# Fitting a minibinder to a helix and loop of DinB

This site on the damage-inducible protein DinB, from Alicyclobacillaceae, poses a problem of mixed chemistry. A loop displays aromatic rings beside amides, while a neighboring helix sets leucines among polar and charged side chains. A binder has to cover nonpolar surface while compensating any polar groups it takes away from water. No experiments are involved: the structures and binding outcomes are all computed predictions.

Target sequence: MIQEVSDLYALLTAVHESIDNMLNDLTDGQWLKKPFPNFNNVASVVDHITRVEKKFLSGIEGALLETNPGEPFKVEQWDLFAIRQAWAASLPYARQVLTKVTLEDLTDPGMKLGIGELNKRQLISYTIAHATHHRGQIPLIKKLLG

Starting minibinder, 63 residues: DDELLKGLSKEQVLEIFKAAVRFLRNNPDTNSPAYKQAEKILQSIIDRYGYDEDFAKILDELQ

This is the structural model for those sequences.
Amino acid sequence: MIQEVSDLYALLTAVHESIDNMLNDLTDGQWLKKPFPNFNNVASVVDHITRVEKKFLSGIEGALLETNPGEPFKVEQWDLFAIRQAWAASLPYARQVLTKVTLEDLTDPGMKLGIGELNKRQLISYTIAHATHHRGQIPLIKKLLG
Amino acid sequence: DDELLKGLSKEQVLEIFKAAVRFLRNNPDTNSPAYKQAEKILQSIIDRYGYDEDFAKILDELQ
Repeated sequence: MIQEVSDLYALLTAVHESIDNMLNDLTDGQWLKKPFPNFNNVASVVDHITRVEKKFLSGIEGALLETNPGEPFKVEQWDLFAIRQAWAASLPYARQVLTKVTLEDLTDPGMKLGIGELNKRQLISYTIAHATHHRGQIPLIKKLLG
Repeated sequence: DDELLKGLSKEQVLEIFKAAVRFLRNNPDTNSPAYKQAEKILQSIIDRYGYDEDFAKILDELQ
């Protein structure tokens, strides 16, 4: 793994560890509980982060997977076992994808998003930014639960 | 969608956040248009701002 990408992977790892620390004290009931009837729960946020990471990382390797990142916010049931398993698999998948990235790859097109067309360098950074943004929502949801 | 927050200062958004949380906690009619609008507003604020100390402080004050 080239140094630039290794540093970004280390940052993504730190974000995942920070999220895990926020999740460690939650019961299954607290994962699923909505602060209000139509509000996002912790499970939906974690599932969303996982689906977005898989989508963005697939774009770096040229696969362009559809993961339906908005779907967790539209359903009424969340499979916690599947969500936790997919979340735990996200860093191993990131490592597998990023270990293959060369310096020349980083300027290649990555993905067209609402914020613009991102090259692979930008898409790696945006994967971290997206996870960090949703990481920030978790403490607020926990406080709303009371 | 941040259309609901367009043109508002952070101070105005903080007051709307506080009012929305109070309304949702105190209103039993969860299917009313007013309740659904308050949920949509609150969700939009959280989606836009993520972690923010000022919103966390408001939630602590409302405990």

The site comprises the target's loop from Phe36 to Asn40 and its helical stretch from His133 to Leu144. The binder meets it with three helices and their adjoining loops. Every replacement is in the binder, and each mutant is compared with the baseline, the best design so far.

## p.Leu42Thr/p.Gly50Lys/p.Phe55Glu/p.Gln63Ser

Leu42 in helix 2 rests on target Phe36 and Phe39. Loop residue Gly50 grazes the target helix, Phe55 in helix 3 grazes target Leu140, and terminal Gln63 has no consistent partner.

Computed binding goes down, and the baseline stays. The mutant cannot be placed reliably. Losing nonpolar side chains at 42 and 55 may contribute, but no replacement is isolated.

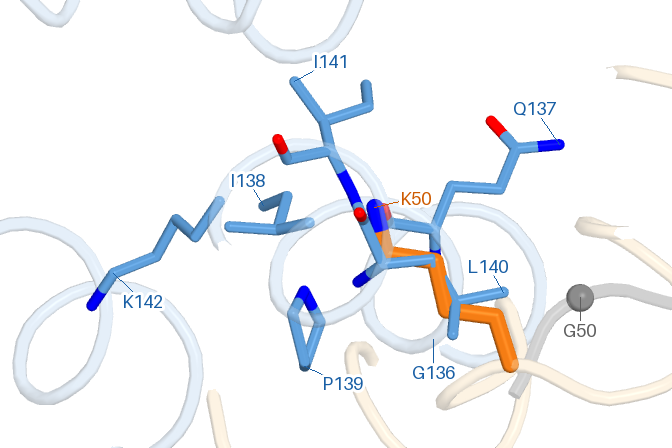
p.Gly50Lys laid onto the earlier pose near target Gly136, Gln137 and Leu140, with the old side chain gray, the new one orange and target residues blue. The close-ups each come from a single predicted structure, whose polar contacts are dashed; some don't hold up in repeat predictions, and the text doesn't count them.

## p.Arg48Phe/p.Tyr51Trp/p.Phe55Tyr/p.Ala56Ile

Arg48 in helix 2 and Phe55 skim target His133 and Leu140, respectively. Loop residue Tyr51 lies against target Gly136, and Ala56 in helix 3 against target Lys143.

Computed binding is essentially unchanged, so nothing is kept. Trp51 and Tyr55 make the old contacts, and Phe48 has no stable partner. Ile56 spreads over target Pro139, Leu140 and Lys143, while binder Gln43 loses target Asn40, so gains and losses may cancel.

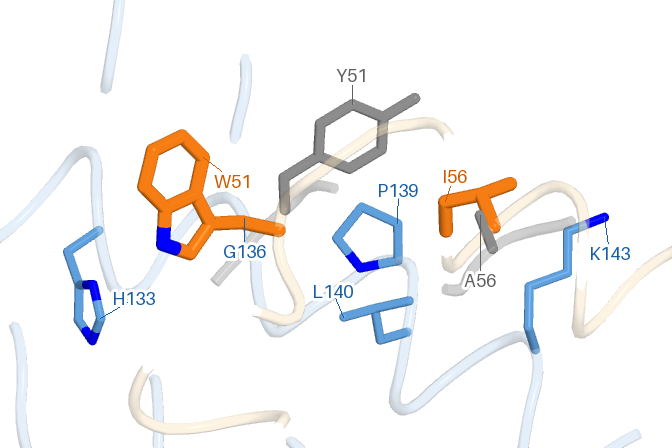
p.Ala56Ile/p.Tyr51Trp beside target Gly136, Pro139, Leu140 and Lys143.

## p.Asp47Glu/p.Tyr51Lys/p.Phe55Ile/p.Ala56Gly

The backbone of Asp47, in helix 2, hydrogen-bonds to target His133. Tyr51, Phe55 and Ala56 meet target Gly136, Leu140 (lightly) and Lys143.

This is a poorer predicted binder and is set aside. Its pose is uncertain, so contacts offer no explanation, although glycine could destabilize helix 3.

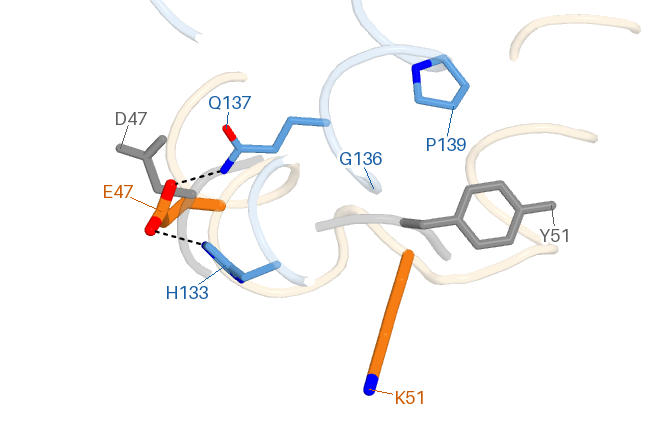
p.Asp47Glu/p.Tyr51Lys with target His133, Gly136, Gln137 and Pro139.

## p.Gly50Pro

Gly50, in the loop after helix 2, only brushes target His133, Gly136, Gln137 and Leu140.

Computed binding goes up, making this the baseline. Pro50 sits against target His133, Gly136 and Gln137. Binder Leu42 reaches target Leu144, and binder Asp47 hydrogen-bonds to target Gln137, which loses its bond to the backbone of binder Ile46. Binder Gln43 releases target Asn40. Proline probably helps by adding a compact packing surface and stiffening the loop.

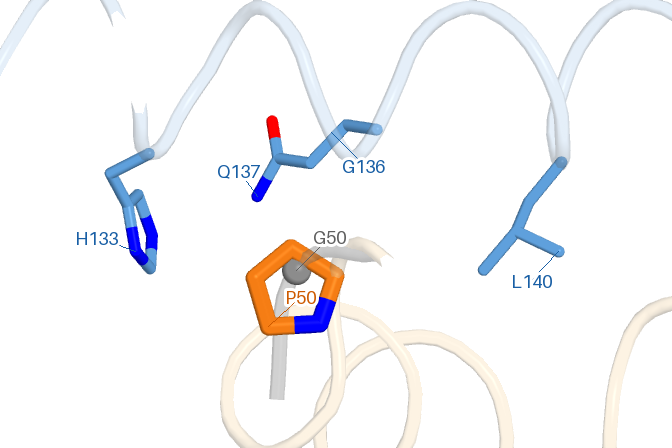
p.Gly50Pro with target His133, Gly136, Gln137 and Leu140.

## p.Leu24Ile/p.Leu42Ala

Leu24 in helix 1 touches target Phe36, and Leu42 spans target Phe36, Phe39 and Leu144.

A far poorer predicted binder results, and both leucines stay. No dependable pose emerges. Alanine probably leaves a gap in this hydrophobic cluster, though isoleucine's different branching could also matter.

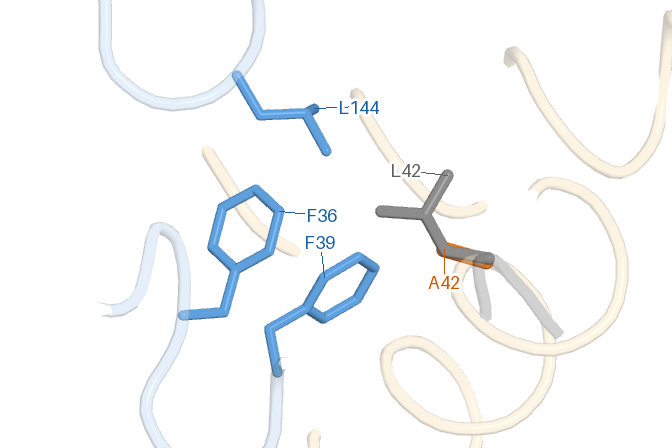
p.Leu42Ala among target Phe36, Phe39 and Leu144.

## p.Tyr51Trp/p.Phe55Met

Tyr51 covers target Gly136, while Phe55 makes only glancing contact with target Leu140.

Computed binding goes down, and the pair is dropped. Trp51 makes a backbone-to-backbone hydrogen bond with target Gly136 and extends its packing to target Pro139, Leu140 and Lys143. Met55 remains marginal. The broader contact does not explain the decline.

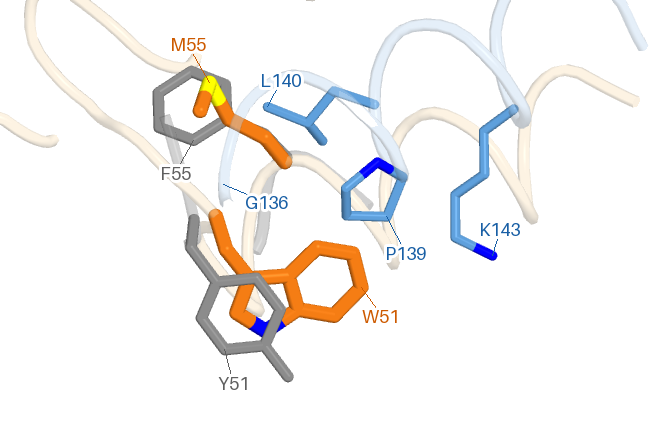
p.Tyr51Trp/p.Phe55Met near target Gly136, Pro139, Leu140 and Lys143.

## p.Glu39Lys

Glu39 in helix 2 lies along target Phe36 and Asn38, hydrogen-bonding to the latter's side chain and backbone.

Computed binding goes down steeply, so glutamate stays. The mutant has no trustworthy pose. A carboxylate accepts hydrogen bonds whereas lysine's ammonium group donates them, so the likely cause is a lost match to the target loop.

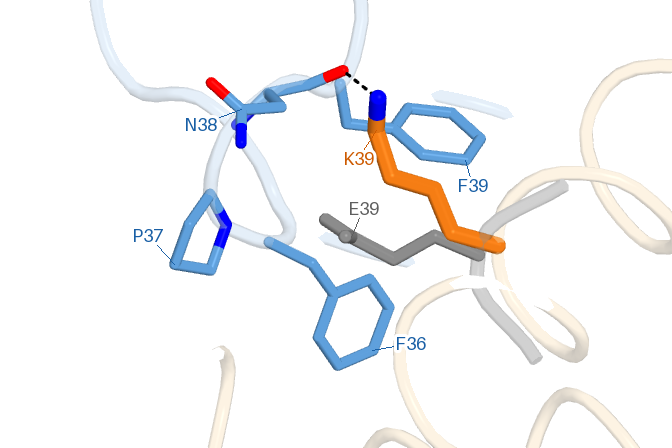
p.Glu39Lys beside target Phe36, Pro37, Asn38 and Phe39.

## p.Tyr51Gly/p.Ala56Glu

Tyr51 still rests on target Gly136, and Ala56 on target Lys143.

The mutant is a better predicted binder, and both replacements carry forward. Gly51 hydrogen-bonds to target Gly136, backbone to backbone, and Glu56 lies against target Leu140 and Lys143. Glycine may ease the turn after Pro50, and glutamate may offer both reach and a favorable charge near the lysine. Their contributions cannot be separated.

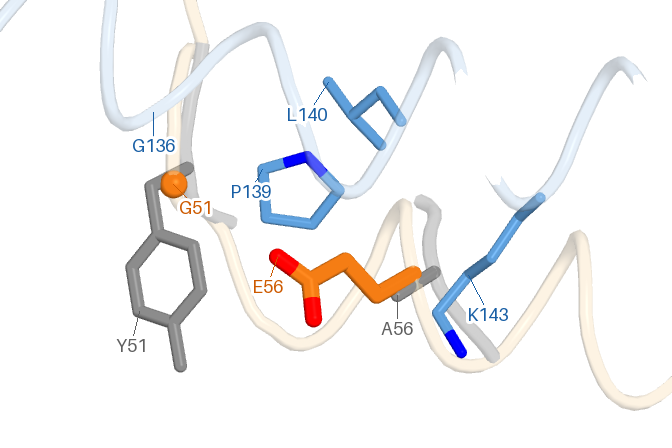
p.Tyr51Gly/p.Ala56Glu with target Gly136, Pro139, Leu140 and Lys143.

## p.Gln63Asn

In the present baseline, Gln63 hydrogen-bonds to the backbone of target Lys143 and touches target Gly146.

Computed binding goes up sharply, and Asn63 joins the baseline. The shorter amide keeps the hydrogen bond but leaves target Gly146. Binder Arg25, in helix 1, now meets target Phe36 and hydrogen-bonds to the backbone of target Leu144. The benefit may therefore be indirect, through a small resettling that engages the arginine.

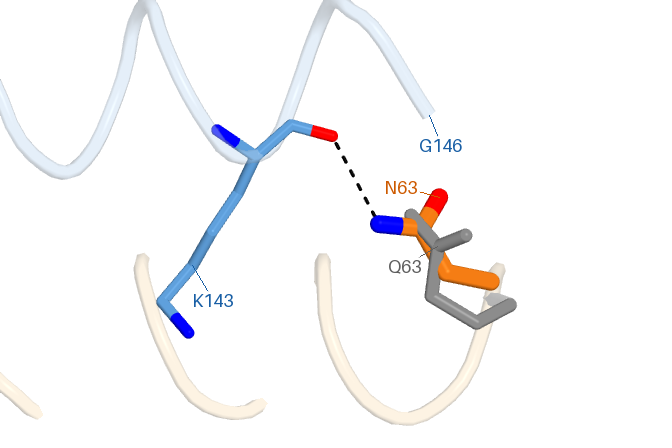
p.Gln63Asn near target Lys143 and Gly146.

## p.Ile46Met/p.Pro50Gly/p.Glu56Asp/p.Asp60Glu

Ile46 in helix 2 contacts target Phe39, Gln137 and Leu140, and Pro50 contacts target His133 and Gly136. In helix 3, Glu56 meets target Leu140 and Lys143, and Asp60 forms a salt bridge with that lysine.

This much poorer predicted binder is discarded. Its placement is unresolved. Undoing the earlier proline gain plausibly contributes, but the other replacements may too.

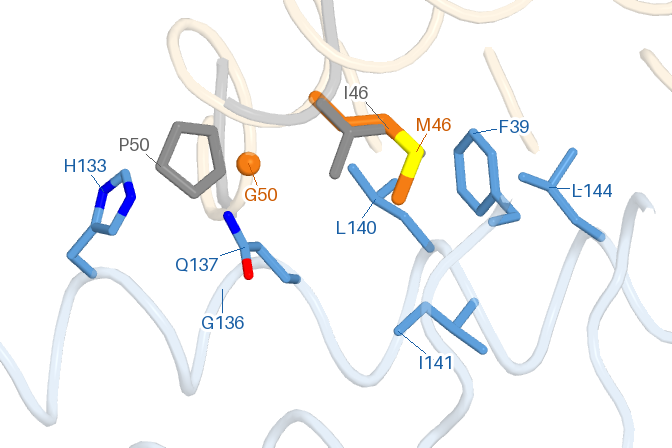
p.Ile46Met/p.Pro50Gly with target Phe39, His133, Gly136, Gln137 and Leu140.

## p.Arg25Lys/p.Ile45Leu/p.Ile46Met/p.Glu56Asp

Arg25 links target Phe36 and Leu144, while Ile45 in helix 2 has no regular target contact. Ile46 touches target Phe39, Gln137 and Leu140, and Glu56 touches target Leu140 and Lys143.

Computed binding goes far down, and the baseline holds. Lys25 loses the hydrogen bond and most of the packing. Met46 trades target Gln137 for Leu144, and Leu45 stays disengaged. Asp56 gains a salt bridge to target Lys143 but leaves target Leu140, which binder Phe55 now presses against. Losing arginine's contacts is a plausible cause, though it is not tested alone.

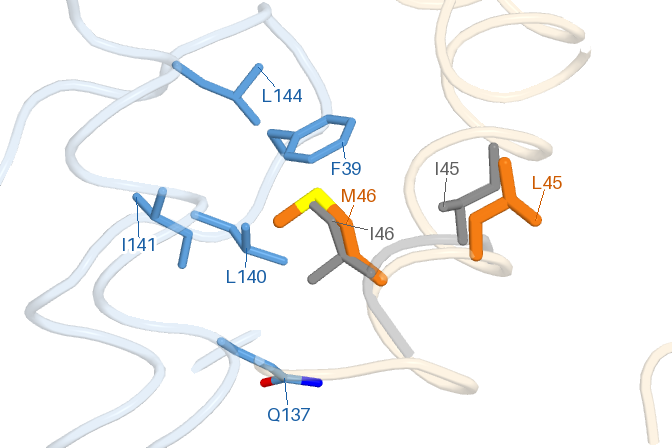
p.Ile46Met/p.Ile45Leu near target Phe39, Gln137, Leu140 and Leu144.

## p.Pro50Leu

The Pro50 ring lies against target His133 and Gly136.

Leucine makes a far poorer predicted binder, so proline remains. Leu50 merely brushes target Gly136 and Leu140. Binder Asn63 gains target Gly146, but binder Val21 and Leu42 lose target Leu144, and binder Arg25 loses target Phe36. These distant losses suggest that proline helps position the whole binder, which neither glycine nor leucine does as well.

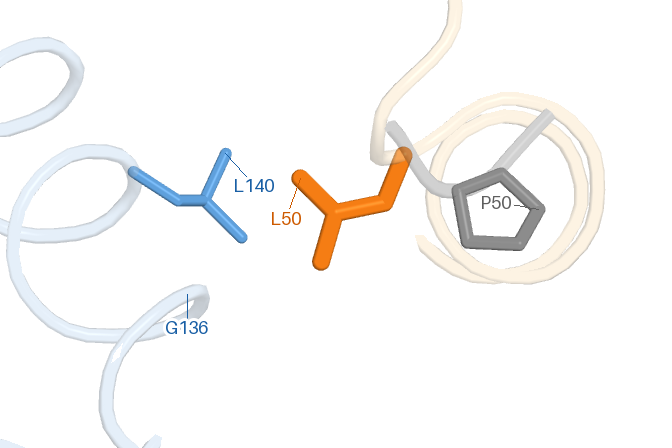
p.Pro50Leu near target Gly136 and Leu140, with the old binder laid onto the new pose.

## p.Gly51Ser

Gly51 shares a main-chain hydrogen bond with target Gly136.

With serine, computed binding goes down, and glycine is retained. The hydrogen bond survives, leaving the result unexplained by contacts. The loop may prefer a backbone shape that glycine adopts most easily.

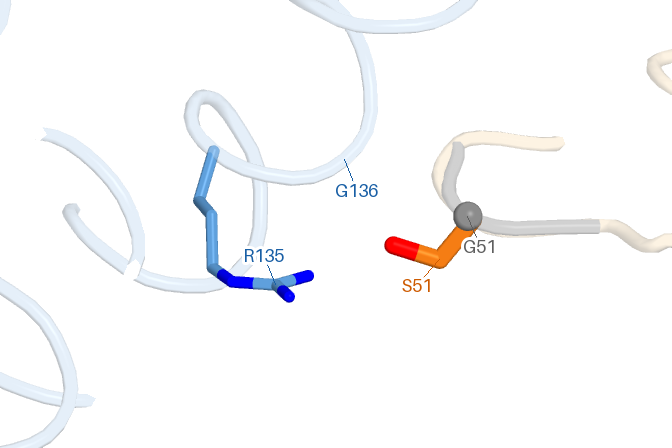
p.Gly51Ser beside target Arg135 and Gly136.

## p.Glu11Ala/p.Asn26Ala/p.Lys36Leu/p.Asp47Asn

Glu11 and Asn26 in helix 1 and Lys36 in helix 2 have no persistent target partners. Asp47 hydrogen-bonds to target Gln137.

The combination is a better predicted binder and becomes the baseline. Asn47 keeps the bond, Leu36 grazes target Asn38, and neither alanine engages the target. Greater helix propensity or easier burial of a neutral amide could help, but the contacts single out no cause.

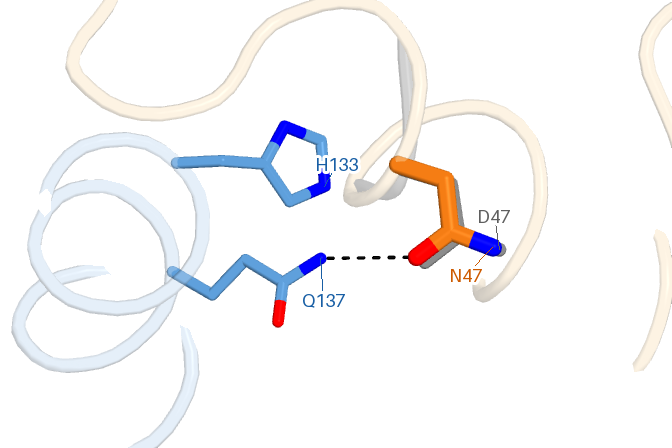
p.Asp47Asn with target His133 and Gln137.

## p.Val21Leu/p.Arg25Lys/p.Leu36Tyr/p.Asp60Thr

Val21 in helix 1 touches target Leu144, and Arg25 spans target Phe36 and Leu144. Leu36 skims target Asn38, and Asp60 pairs with the charge of target Lys143.

Computed binding goes down heavily, and none of these is kept. No reliable pose is found. Removing both the arginine and the salt bridge may be responsible, as may crowding by the larger side chains.

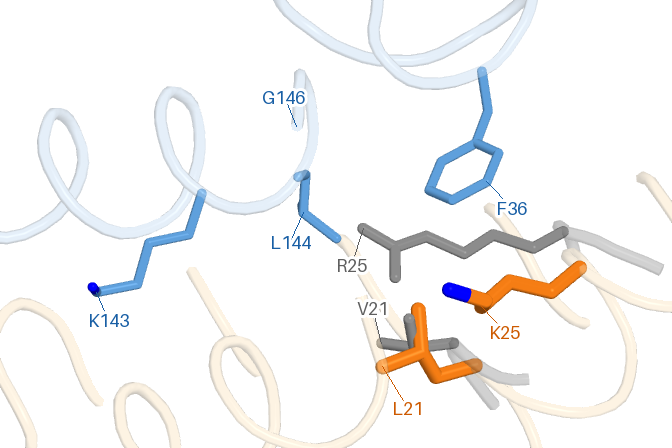
p.Arg25Lys/p.Val21Leu near target Phe36, Lys143, Leu144 and Gly146.

## p.Leu59Phe

Leu59 in helix 3 nestles against target Leu140, Lys143 and Leu144.

The mutant is a much poorer predicted binder, so leucine stays. Its pose is too uncertain to read, but a larger, rigid ring probably fits badly in this space.

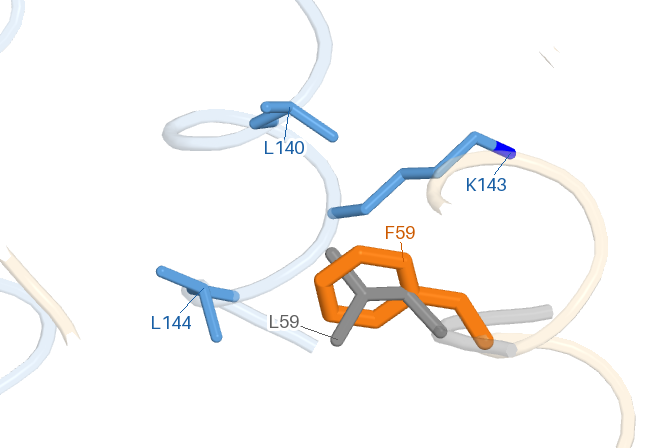
p.Leu59Phe among target Leu140, Lys143 and Leu144.

## The final design and what DinB asks of a binder

The best design carries p.Glu11Ala/p.Asn26Ala/p.Lys36Leu/p.Asp47Asn/p.Gly50Pro/p.Tyr51Gly/p.Ala56Glu/p.Gln63Asn. It is a far better predicted binder than the start, with a confidently modelled interface.

Final sequence: DDELLKGLSKAQVLEIFKAAVRFLRANPDTNSPAYLQAEKILQSIINRYPGDEDFEKILDELN

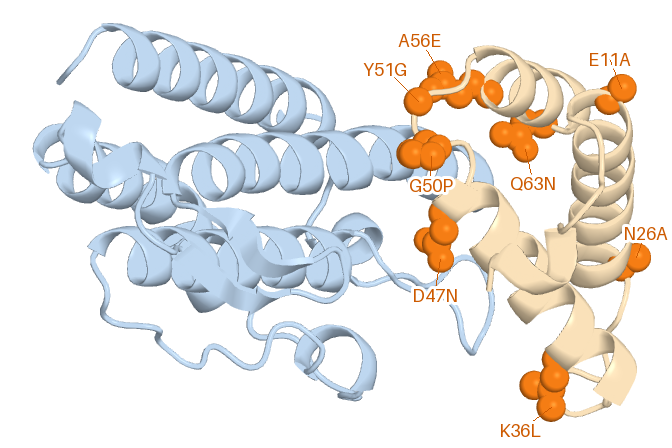
The whole final complex, with the target pale blue, the binder pale orange and side chains that differ from the start as orange spheres.

The predictions favor an aliphatic center, with binder Val21, Leu24, Leu42, Ile46 and Leu59 covering target Phe36, Phe39, Leu140 and Leu144. Beside it, they favor proline at 50 and glycine at 51, which bring the binder loop against target Gly136.

Around this center, the favored design has matched polar partners. Binder Glu39 hydrogen-bonds to target Asn38, and the short amide of binder Asn63 to the backbone of target Lys143. Binder Arg25 reaches the backbone of target Leu144, binder Asn47 meets target Gln137, and acidic binder residues 56 and 60 contact target Lys143, although these positions are tested only in combinations.

The predictions argue against lysine at 39, leucine at 50, serine at 51 and phenylalanine at 59, and less directly against shrinking Leu42. Added bulk is no dependable route to better computed binding here: the largest predicted gain comes from shortening a side chain.